# Shaping a minibinder for an FG-GAP repeat protein

Let us begin with a phenylalanine. It sits in a loop on our target, an FG-GAP repeat protein from Acidobacteriota, with acidic residues for neighbors and a tryptophan-bearing loop nearby. Against this surface we place a three-helix minibinder of 70 residues. Every structure and binding outcome we discuss comes from a predictive model rather than an experiment.

Here is the target: MNIKRMLFLMACLLLGVPTWGGHTLTAQEQKVLQNWLAHHPEYRIATDEDCDCADDIRQMKAGWDGAWKPVPDYHPYTATGDFNGDGVEDFAVVVIERSKQENNFALVVFNGPFKSETASPAFMQSGLDLKYQGLFYGPPRPKPYRLLLGRFESDSGVVLIPHGRGYKLSD

And here is the starting binder: MKDYRKMSLEELFEEFKRLAERVDADFDPDKVDEMAEVLKEMAKHDDPNNAGLLYLRGKKLKALLRRASQ

This is the structural model for those sequences.
């Protein structure tokens, strides 16, 4: 066995391949989310239908040649990625406050690693209206990849900027 | 005539924005075609994590291209 080849394989395993951002939670992330929801019965998970953006979901999944690549598992209210730049996967979800009829969306962000189901959110903001908006993880301005909250009716959006142990919303 | 292939992703991002503002103010099918070339070049810089940005701009461009074909 070539020593250089073995060291390369060990380095890949130890460092981990940087995760691409996605719209599907891992099994451990799902457990963290479900534990949090069990302790916060005033909220339910937001679904694709809550977005009122079915056409945008279809187009994100289908792709358009020369413009954007297909994202077959796109969901507007789930995103994963390294939102704070610490090399560990984080995740975000949108939840709905059951008792409200308007401005009832909340954005909830959990920072990894997830060694326990009892993780608390690093960021949460309630009282939002997120119809026609979706979560993305990708190249912003400036260059480090961040969590984006994008408005489907425009090319503008809000960036979650690391701040202390959590985040703040950009202007 | 600009050579979009020589632009950085940041330059392409700003160029798309500039063209979009001009088209919003005064619709011009030739400028819509330029926007399409800029977006195509942005997509070549892309990895899977650019999909959201490219989608939002591609949606706008698709609507403008449909209008330009009328």
């Amino acid at each position: 066995m070539n020593i250089k080849r073995m060291l390369f394989l060990m380095a890949c395993l130890l460092l981990g391949v940087p995760t691409w951002g996605g719209h599907t939670l891992t099994a451990q992330e799902q457990k963290v989310l479900q534990n949090w929801l069990a302790h916060h019965p005033e909220y339910r998970i937001a679904t694709d239908e809550d977005c009122d953006c079915a056409d945008d979901i279809r187009q994100m999944k289908a792709g358009w040649d020369g413009a954007w690549k297909p994202v077959p598992d796109y969901h507007p209210y789930t995103a994963t990625g390294d939102f704070n730049g610490d090399g560990v996967e984080d995740f975000a979800v949108v939840v709905i406050e059951r008792s409200k009829q308007e401005n009832n969306f909340a954005l909830v962000v959990f920072n990894g690693p997830f060694k326990s189901e009892t993780a608390s959110p690093a960021f949460m903001q309630s009282g939002l209206d997120l119809k026609y908006q979706g979560l993305f993880y990708g190249p912003p301005r400036p260059k480090p990849y961040r969590l984006l909250l994008g408005r489907f009716e425009s090319d503008s959006g809000v960036v979650l900027i690391p701040h202390g142990r959590g985040y703040k919303l950009s202007d | 005539m600009k050579d979009y292939r020589k632009m950085s992703l940041e330059e392409l991002f700003e160029e798309f924005k500039r063209l979009a503002e001009r088209v919003d103010a005064d619709f011009d099918p030739d400028k819509v075609d330029e926007m399409a070339e800029v977006l195509k070049e942005m997509a070549k810089h892309d990895d899977p994590n650019n999909a959201g940005l490219l989608y939002l701009r591609g949606k706008k461009l698709k609507a403008l291209l449909r209008r330009a074909s009328q």

That phenylalanine is target Phe152, and the binder's third helix meets it through Tyr55, Leu56 and Lys59. Further along that helix, Lys62 reaches target Gln59 and Trp64. The binder's second helix rests against target Ala67, and its first approaches target Arg141.

Each candidate is compared with the baseline, the best design so far. Substitutions always refer to the binder.

## 1. G52W

We start in helix 3 with G52W, and predicted affinity is far higher. The glycine only grazes target Phe136. Tryptophan lies against target Phe136, Leu148, Gly150 and the stretch from Asp155 to Gly157, and hydrogen-bonds to the backbone of Arg151. Binder Lys59 also gains a salt bridge to target Glu153. The likely explanation is that the indole fills a vacant, partly hydrophobic space while satisfying a backbone polar group. This becomes the baseline.

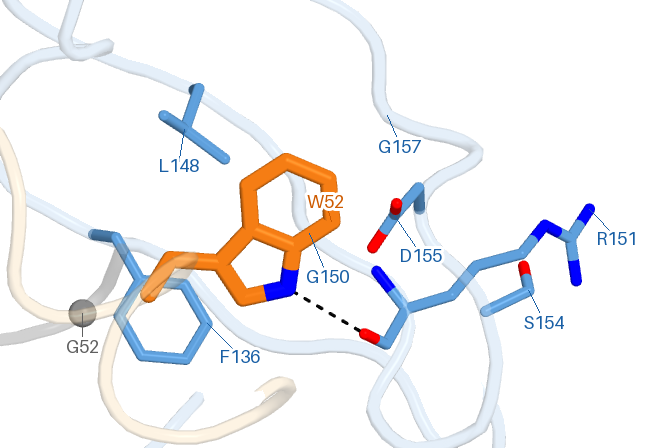
G52W among target Phe136, Leu148, Arg151 and Asp155, with the old side chain gray, the new one orange and target residues blue. Only one of the repeated predictions is pictured each time, with dashes for its possible hydrogen bonds; the text follows the consensus of the predictions, so the two can differ.

## 2. L9F

Next is L9F, in helix 1, which leaves predicted affinity about the same. Leucine just brushes target Arg141, whereas phenylalanine rests against it. An aromatic ring can pair well with arginine, but here the closer contact brings no evident benefit. We keep Leu9.

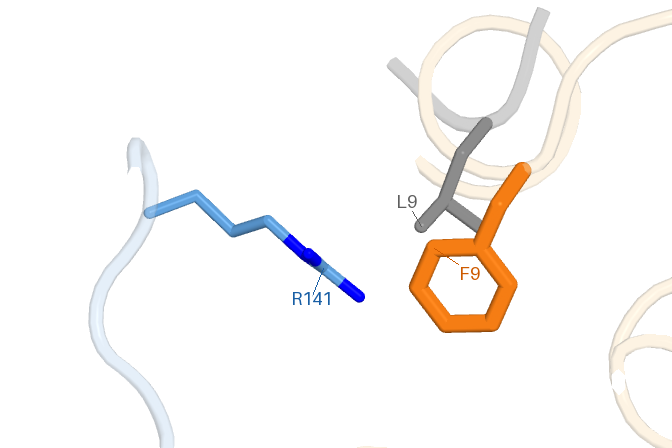
L9F beside target Arg141.

## 3. E10D

One position along, E10D has a neutral predicted effect. Glutamate and the shorter aspartate both form a salt bridge with target Arg141, so this pairing apparently tolerates either length. The baseline stays.

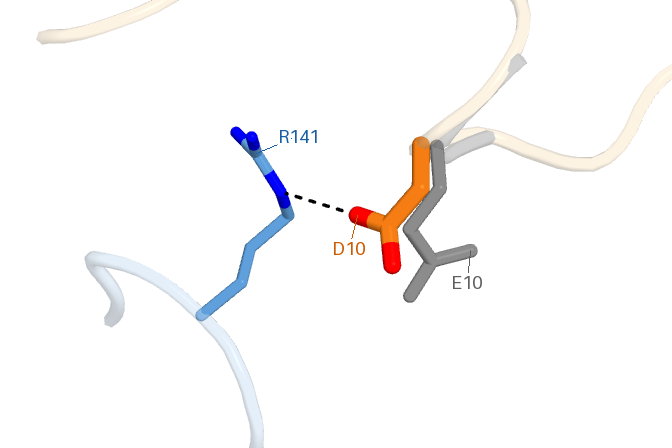
E10D beside target Arg141.

## 4. L39D, N50H, K62L

Combining L39D in helix 2, N50H in the following loop and K62L in helix 3 gives a much poorer predicted binder. Asp39 still touches target Ala67, but puts a charge beside its methyl group. His50 settles against target Pro139 and Tyr145, where asparagine only skimmed Pro140. Leu62 keeps contact with target Trp64 but cannot hydrogen-bond to Gln59, and binder Leu61 loses Trp64. We cannot divide the blame, and none of these is kept.

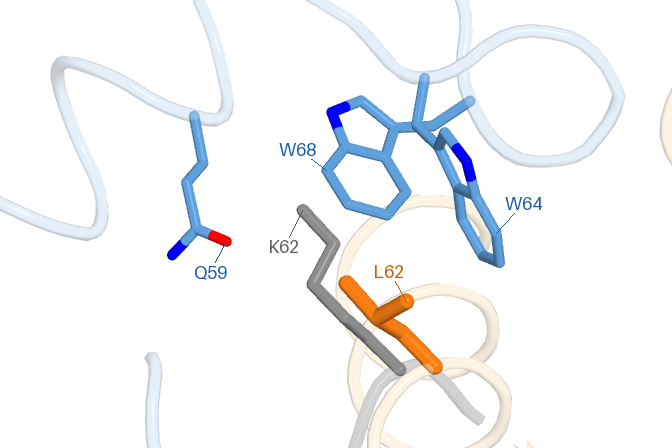
K62L with target Gln59, Trp64 and Trp68.

## 5. L39I, D46S, P48R

Now take L39I with two loop substitutions, D46S and P48R: predicted affinity is essentially unchanged. Ile39 preserves the contact with target Ala67. Position 46 trades a salt bridge with target Lys69 for a backbone hydrogen bond, while position 48 leaves target Trp20 to form a salt bridge with Asp73. Binder Lys59 also loses target Glu153. These exchanges may simply cancel, and the baseline stands.

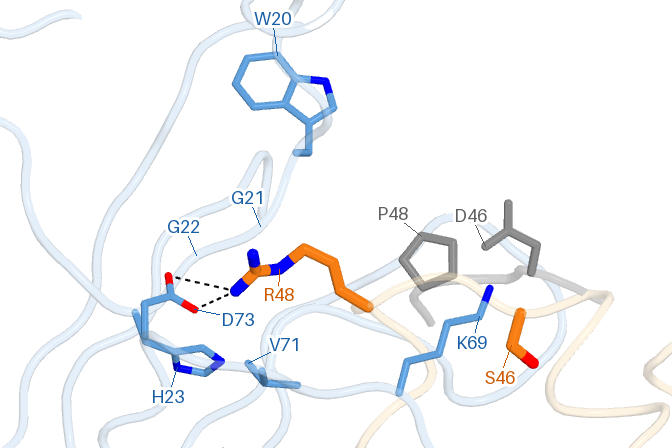
P48R and D46S near target Trp20, Lys69 and Asp73.

## 6. E10S, N50F, G58S

Together, E10S, N50F and G58S are computed to be strongly unfavorable. The model cannot place this binder reliably, so we have only the old contacts to reason from. Serine at 10 gives up the charge that paired with target Arg141, and phenylalanine adds bulk near Pro140. Binder Gly58, in helix 3, lies close to target Trp64, Ala67 and Trp68, where even serine might be crowded. These remain guesses, and we discard the candidate.

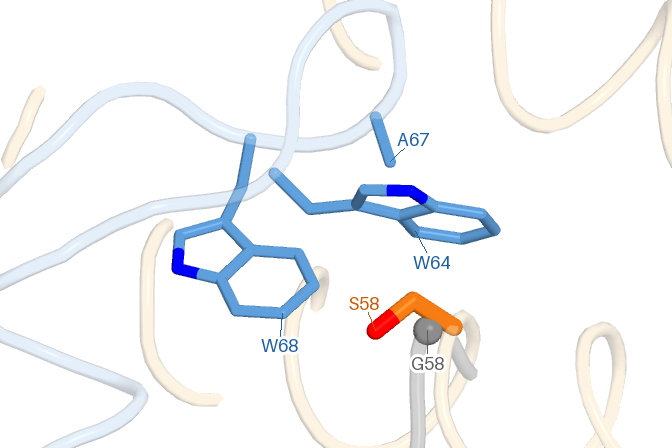
G58S beside target Trp64, Ala67 and Trp68.

## 7. N50L, L53V, R57Y

With N50L in the loop and L53V and R57Y in helix 3, the predicted effect is negative. Leu50 reaches target Pro139, and Val53 adds that proline to the existing Pro140 contact. Tyr57, however, drops arginine's salt bridge to target Asp155, while binder Trp52 loses Gly157 and binder Leu61 loses Trp64. Extra hydrophobic contact at the prolines does not appear to compensate. The baseline is unchanged.

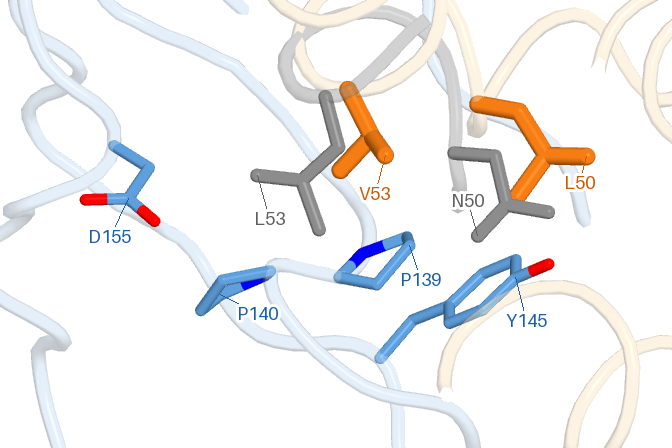
L53V and N50L near target Pro139, Pro140 and Tyr145.

## 8. L53I, R57K, K62R

Three conservative substitutions in helix 3, L53I, R57K and K62R, produce a predicted loss. Ile53 no longer holds target Pro140, and Lys57 does not maintain the bridge to Asp155. Arg62 retains lysine's contacts with target Gln59 and Trp64, although binder Leu65 slips off Trp64. Similar chemistry need not mean similar fit: isoleucine branches closer to the backbone than leucine, which could matter here. We carry none forward.

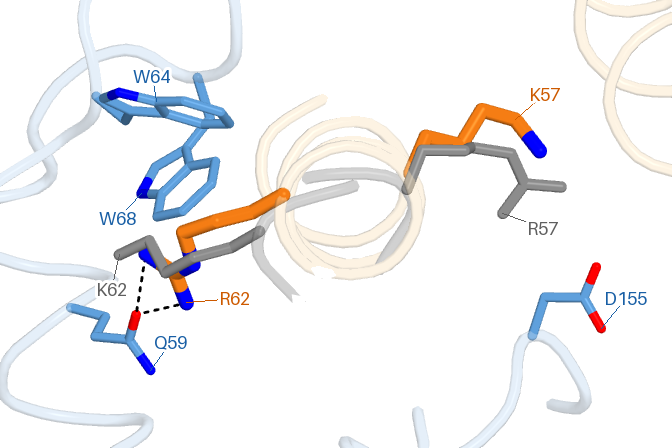
K62R and R57K with target Gln59, Trp64 and Asp155.

## 9. L39Q, A51E, R57K

The combination of L39Q, A51E and R57K is a better predicted binder. Gln39 keeps the contact with target Ala67 and adds a hydrogen bond to its backbone. At the start of helix 3, where alanine made no lasting contact, Glu51 hydrogen-bonds to target His23 and leans on Phe136. Both new side chains offer a carbon stem and a polar tip, and either could explain the gain.

Notice that Lys57 again gives up target Asp155, and binder Lys59 loses Glu153, so neither salt bridge seems essential. All three substitutions enter the baseline.

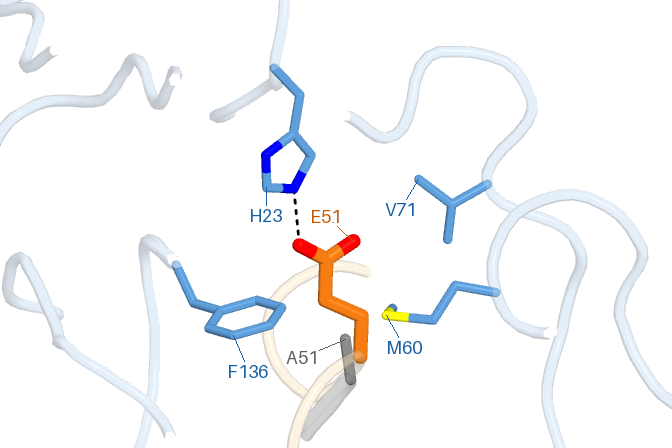
A51E with target His23, Met60, Val71 and Phe136.

## 10. L9F, A43V, L56V

For L9F, A43V in helix 2 and L56V in helix 3, predicted affinity is far lower. The binder adopts a different pose. Position 9 has no lasting contact before or after, Val43 loses target Ala67, and Val56 loses Phe152 and Asp155. Shortening the central Leu56 is a plausible cause, especially as L9F alone was neutral earlier, but the lost contacts could also follow from the shift. We keep the baseline.

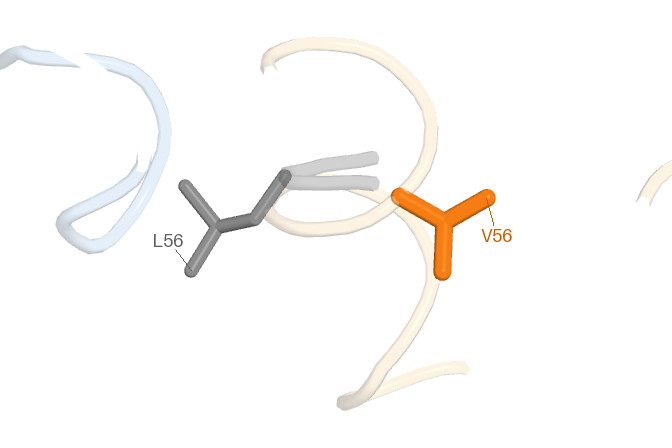
L56V, with the old binder laid onto the new pose and no target residue close enough to draw.

## 11. E21A

Back in helix 1, E21A makes no appreciable predicted difference. Neither side chain engages the target, so there is little to gain or lose directly. Binder Asn50 lets go of target Pro139 without apparent cost. Glu21 stays.

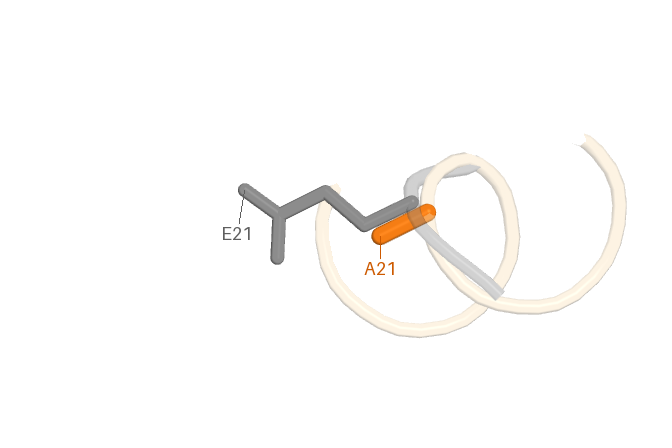
E21A, with no target residue close enough to draw.

## 12. K40R, A43L, E51L

Pairing K40R and A43L in helix 2 with E51L is computed to be roughly neutral. Arg40 touches target Gly66 but loses the backbone hydrogen bond there. Leu43 extends beyond target Ala67 to Gly66 and Lys69. Leu51 exchanges target His23 for hydrophobic contact with Met60 and Val71, while keeping Phe136. Added packing may offset the lost hydrogen bonds, suggesting that position 51 can work in more than one way. We retain the baseline.

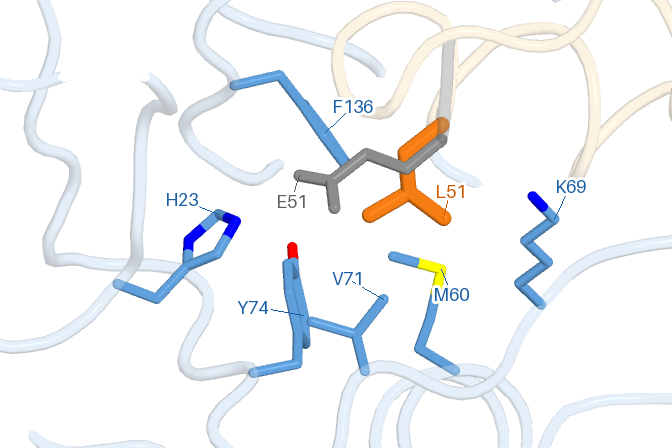
E51L among target His23, Met60, Val71 and Phe136.

## 13. A43P, N49M, K62Y

Next come A43P, the loop substitution N49M, and K62Y, which make a poorer predicted binder. Pro43 moves from target Ala67 to Lys69, gaining a backbone hydrogen bond, though proline can strain a helix. Asn49 had touched target Tyr145 and hydrogen-bonded to the backbone of Tyr137; methionine only skims Gly138 and Pro139. Tyr62 keeps target Trp64 but loses the bond to Gln59. Any of these could contribute, and none is kept.

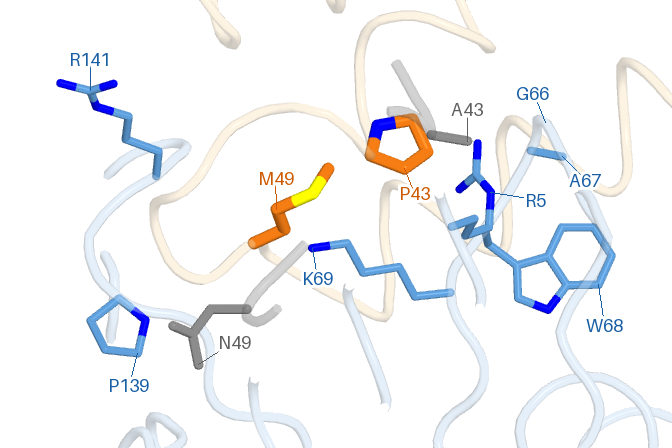
N49M and A43P near target Ala67, Lys69 and Pro139.

## 14. F13T, E51A, K62Y

F13T in helix 1, together with E51A and K62Y, lowers predicted affinity. Thr13 gives up a faint contact with target Arg141. Ala51 falls short of target His23 and Phe136, and Tyr62 again lacks the Gln59 hydrogen bond. This fits a need for reach at 51 and a preference for lysine at 62, without separating the two. The baseline holds.

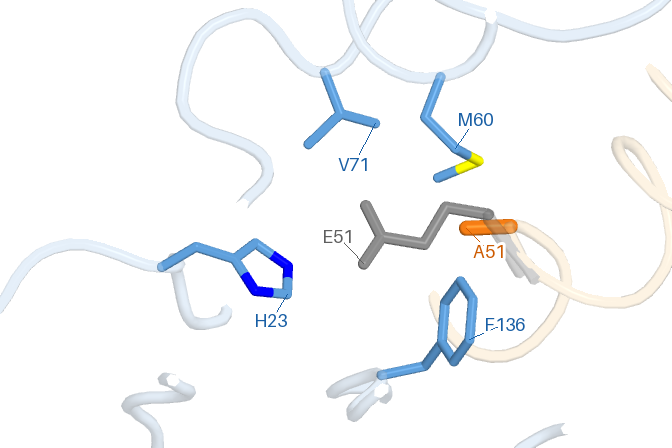
E51A with target His23, Met60, Val71 and Phe136.

## 15. N49S

On its own, N49S leaves predicted binding about level. Serine gives up the hydrogen bond to the backbone of target Tyr137 and sits against Gly138, Pro139 and Tyr145. That bond therefore looks dispensable, at least with a small replacement. The baseline keeps asparagine.

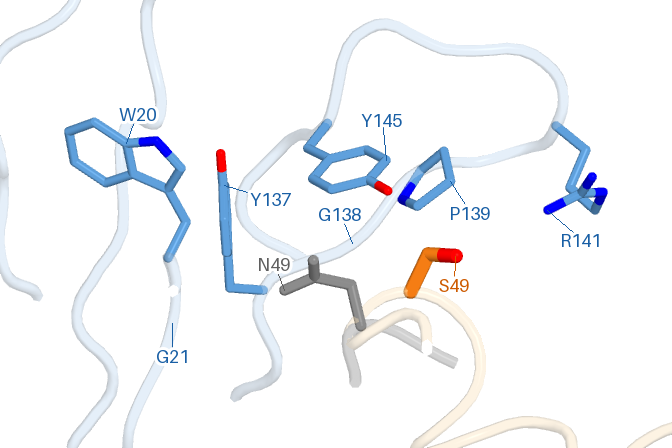
N49S beside target Tyr137, Gly138, Pro139 and Tyr145.

## 16. Y55T

In the middle of helix 3, Y55T brings a large predicted loss. Tyrosine hydrogen-bonds to target Asp56 and Gln59 while nestling among Met60, Trp68 and Phe152. With threonine, the model finds no dependable arrangement of the complex. Threonine has a hydroxyl too, but presumably lacks both the reach for those polar partners and the ring to fill the space. We keep Tyr55.

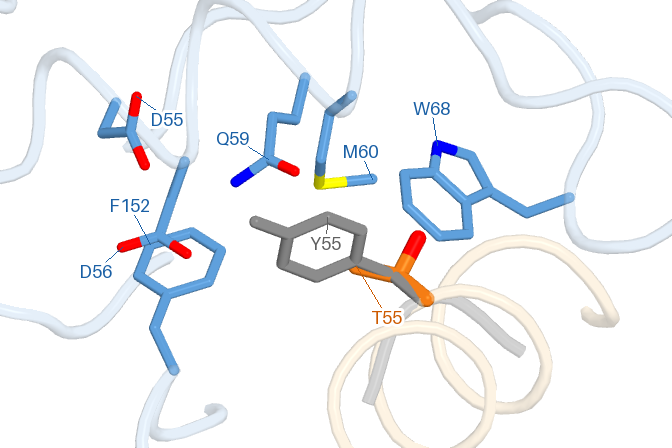
Y55T laid onto the earlier design's pose, with target Asp56, Gln59, Met60, Trp68 and Phe152.

## 17. D33A, A43V, N49G

With D33A and A43V in helix 2 and N49G in the loop, the predicted effect is positive. Position 33 has no lasting target contact in either form. Val43 keeps target Ala67 and adds Lys69, so valine can be accommodated here despite candidate 10. Gly49 loses the hydrogen bond to target Tyr137 and only brushes that region. Closer packing at 43 or a freer loop might help, but the contacts do not settle it. All three are carried forward.

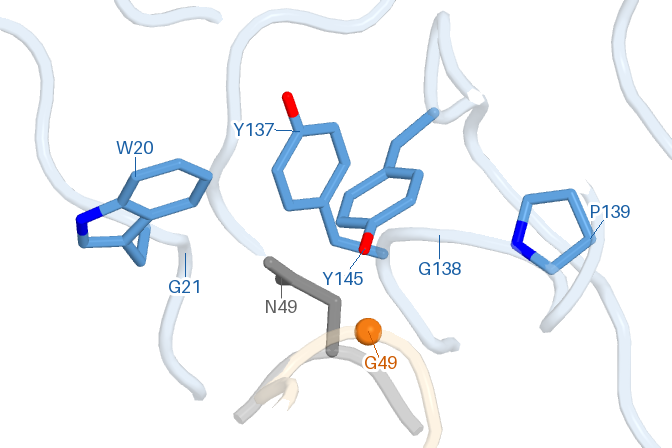
N49G near target Tyr137, Gly138, Pro139 and Tyr145.

## What the predictions favor

Candidate 17 is the best design overall, a far better predicted binder than the start, with a confidently modelled interface. It carries D33A, L39Q, A43V, N49G, A51E, G52W and R57K.

Its sequence is: MKDYRKMSLEELFEEFKRLAERVDADFDPDKVAEMAEVQKEMVKHDDPGNEWLLYLKGKKLKALLRRASQ

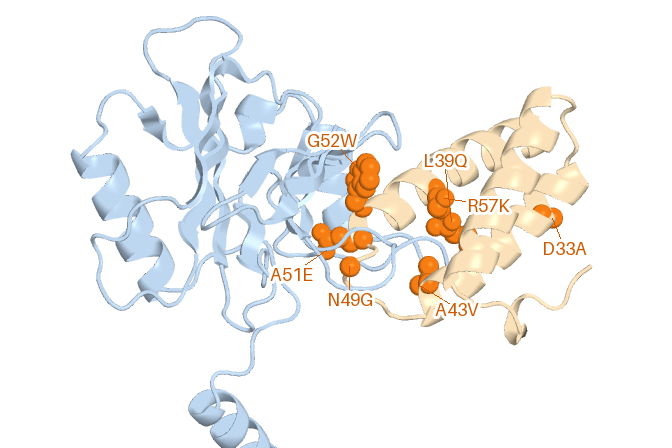
The final complex, with the target pale blue, the binder pale orange and side chains that differ from the start as orange spheres.

Above all, the predictions favor large aromatics with polar groups on binder helix 3. Trp52 fills the space by target Phe136 and Leu148 and bonds to the Arg151 backbone. Tyr55 joins the hydrophobic surface of target Met60, Trp68 and Phe152 to the polar Asp56 and Gln59. Single substitutions support both choices.

The surrounding preferences are less certain, because they come from combined changes. They point to binder Leu56 against target Phe152, Leu53 against Pro140, and Lys62 spanning Gln59 and Trp64. Position 51 seems to want a side chain long enough to reach target Phe136, either glutamate or leucine. Along the target's Gly66 to Lys69 loop, the favored design has Gln39 for a backbone hydrogen bond and Val43 for compact packing. Binder Lys59 keeps its salt bridge to target Asp56, though its replacement is untested, and position 49 tolerates small residues.

The predictions argue against small side chains at binder positions 52 and 55 and, more tentatively, against shortening Leu56, enlarging Asn50 or Gly58, or replacing Lys62. They show little reward for adjusting helix 1 near target Arg141. What this target appears to want most is well-fitted rings at the center of the site, with their polar groups paired.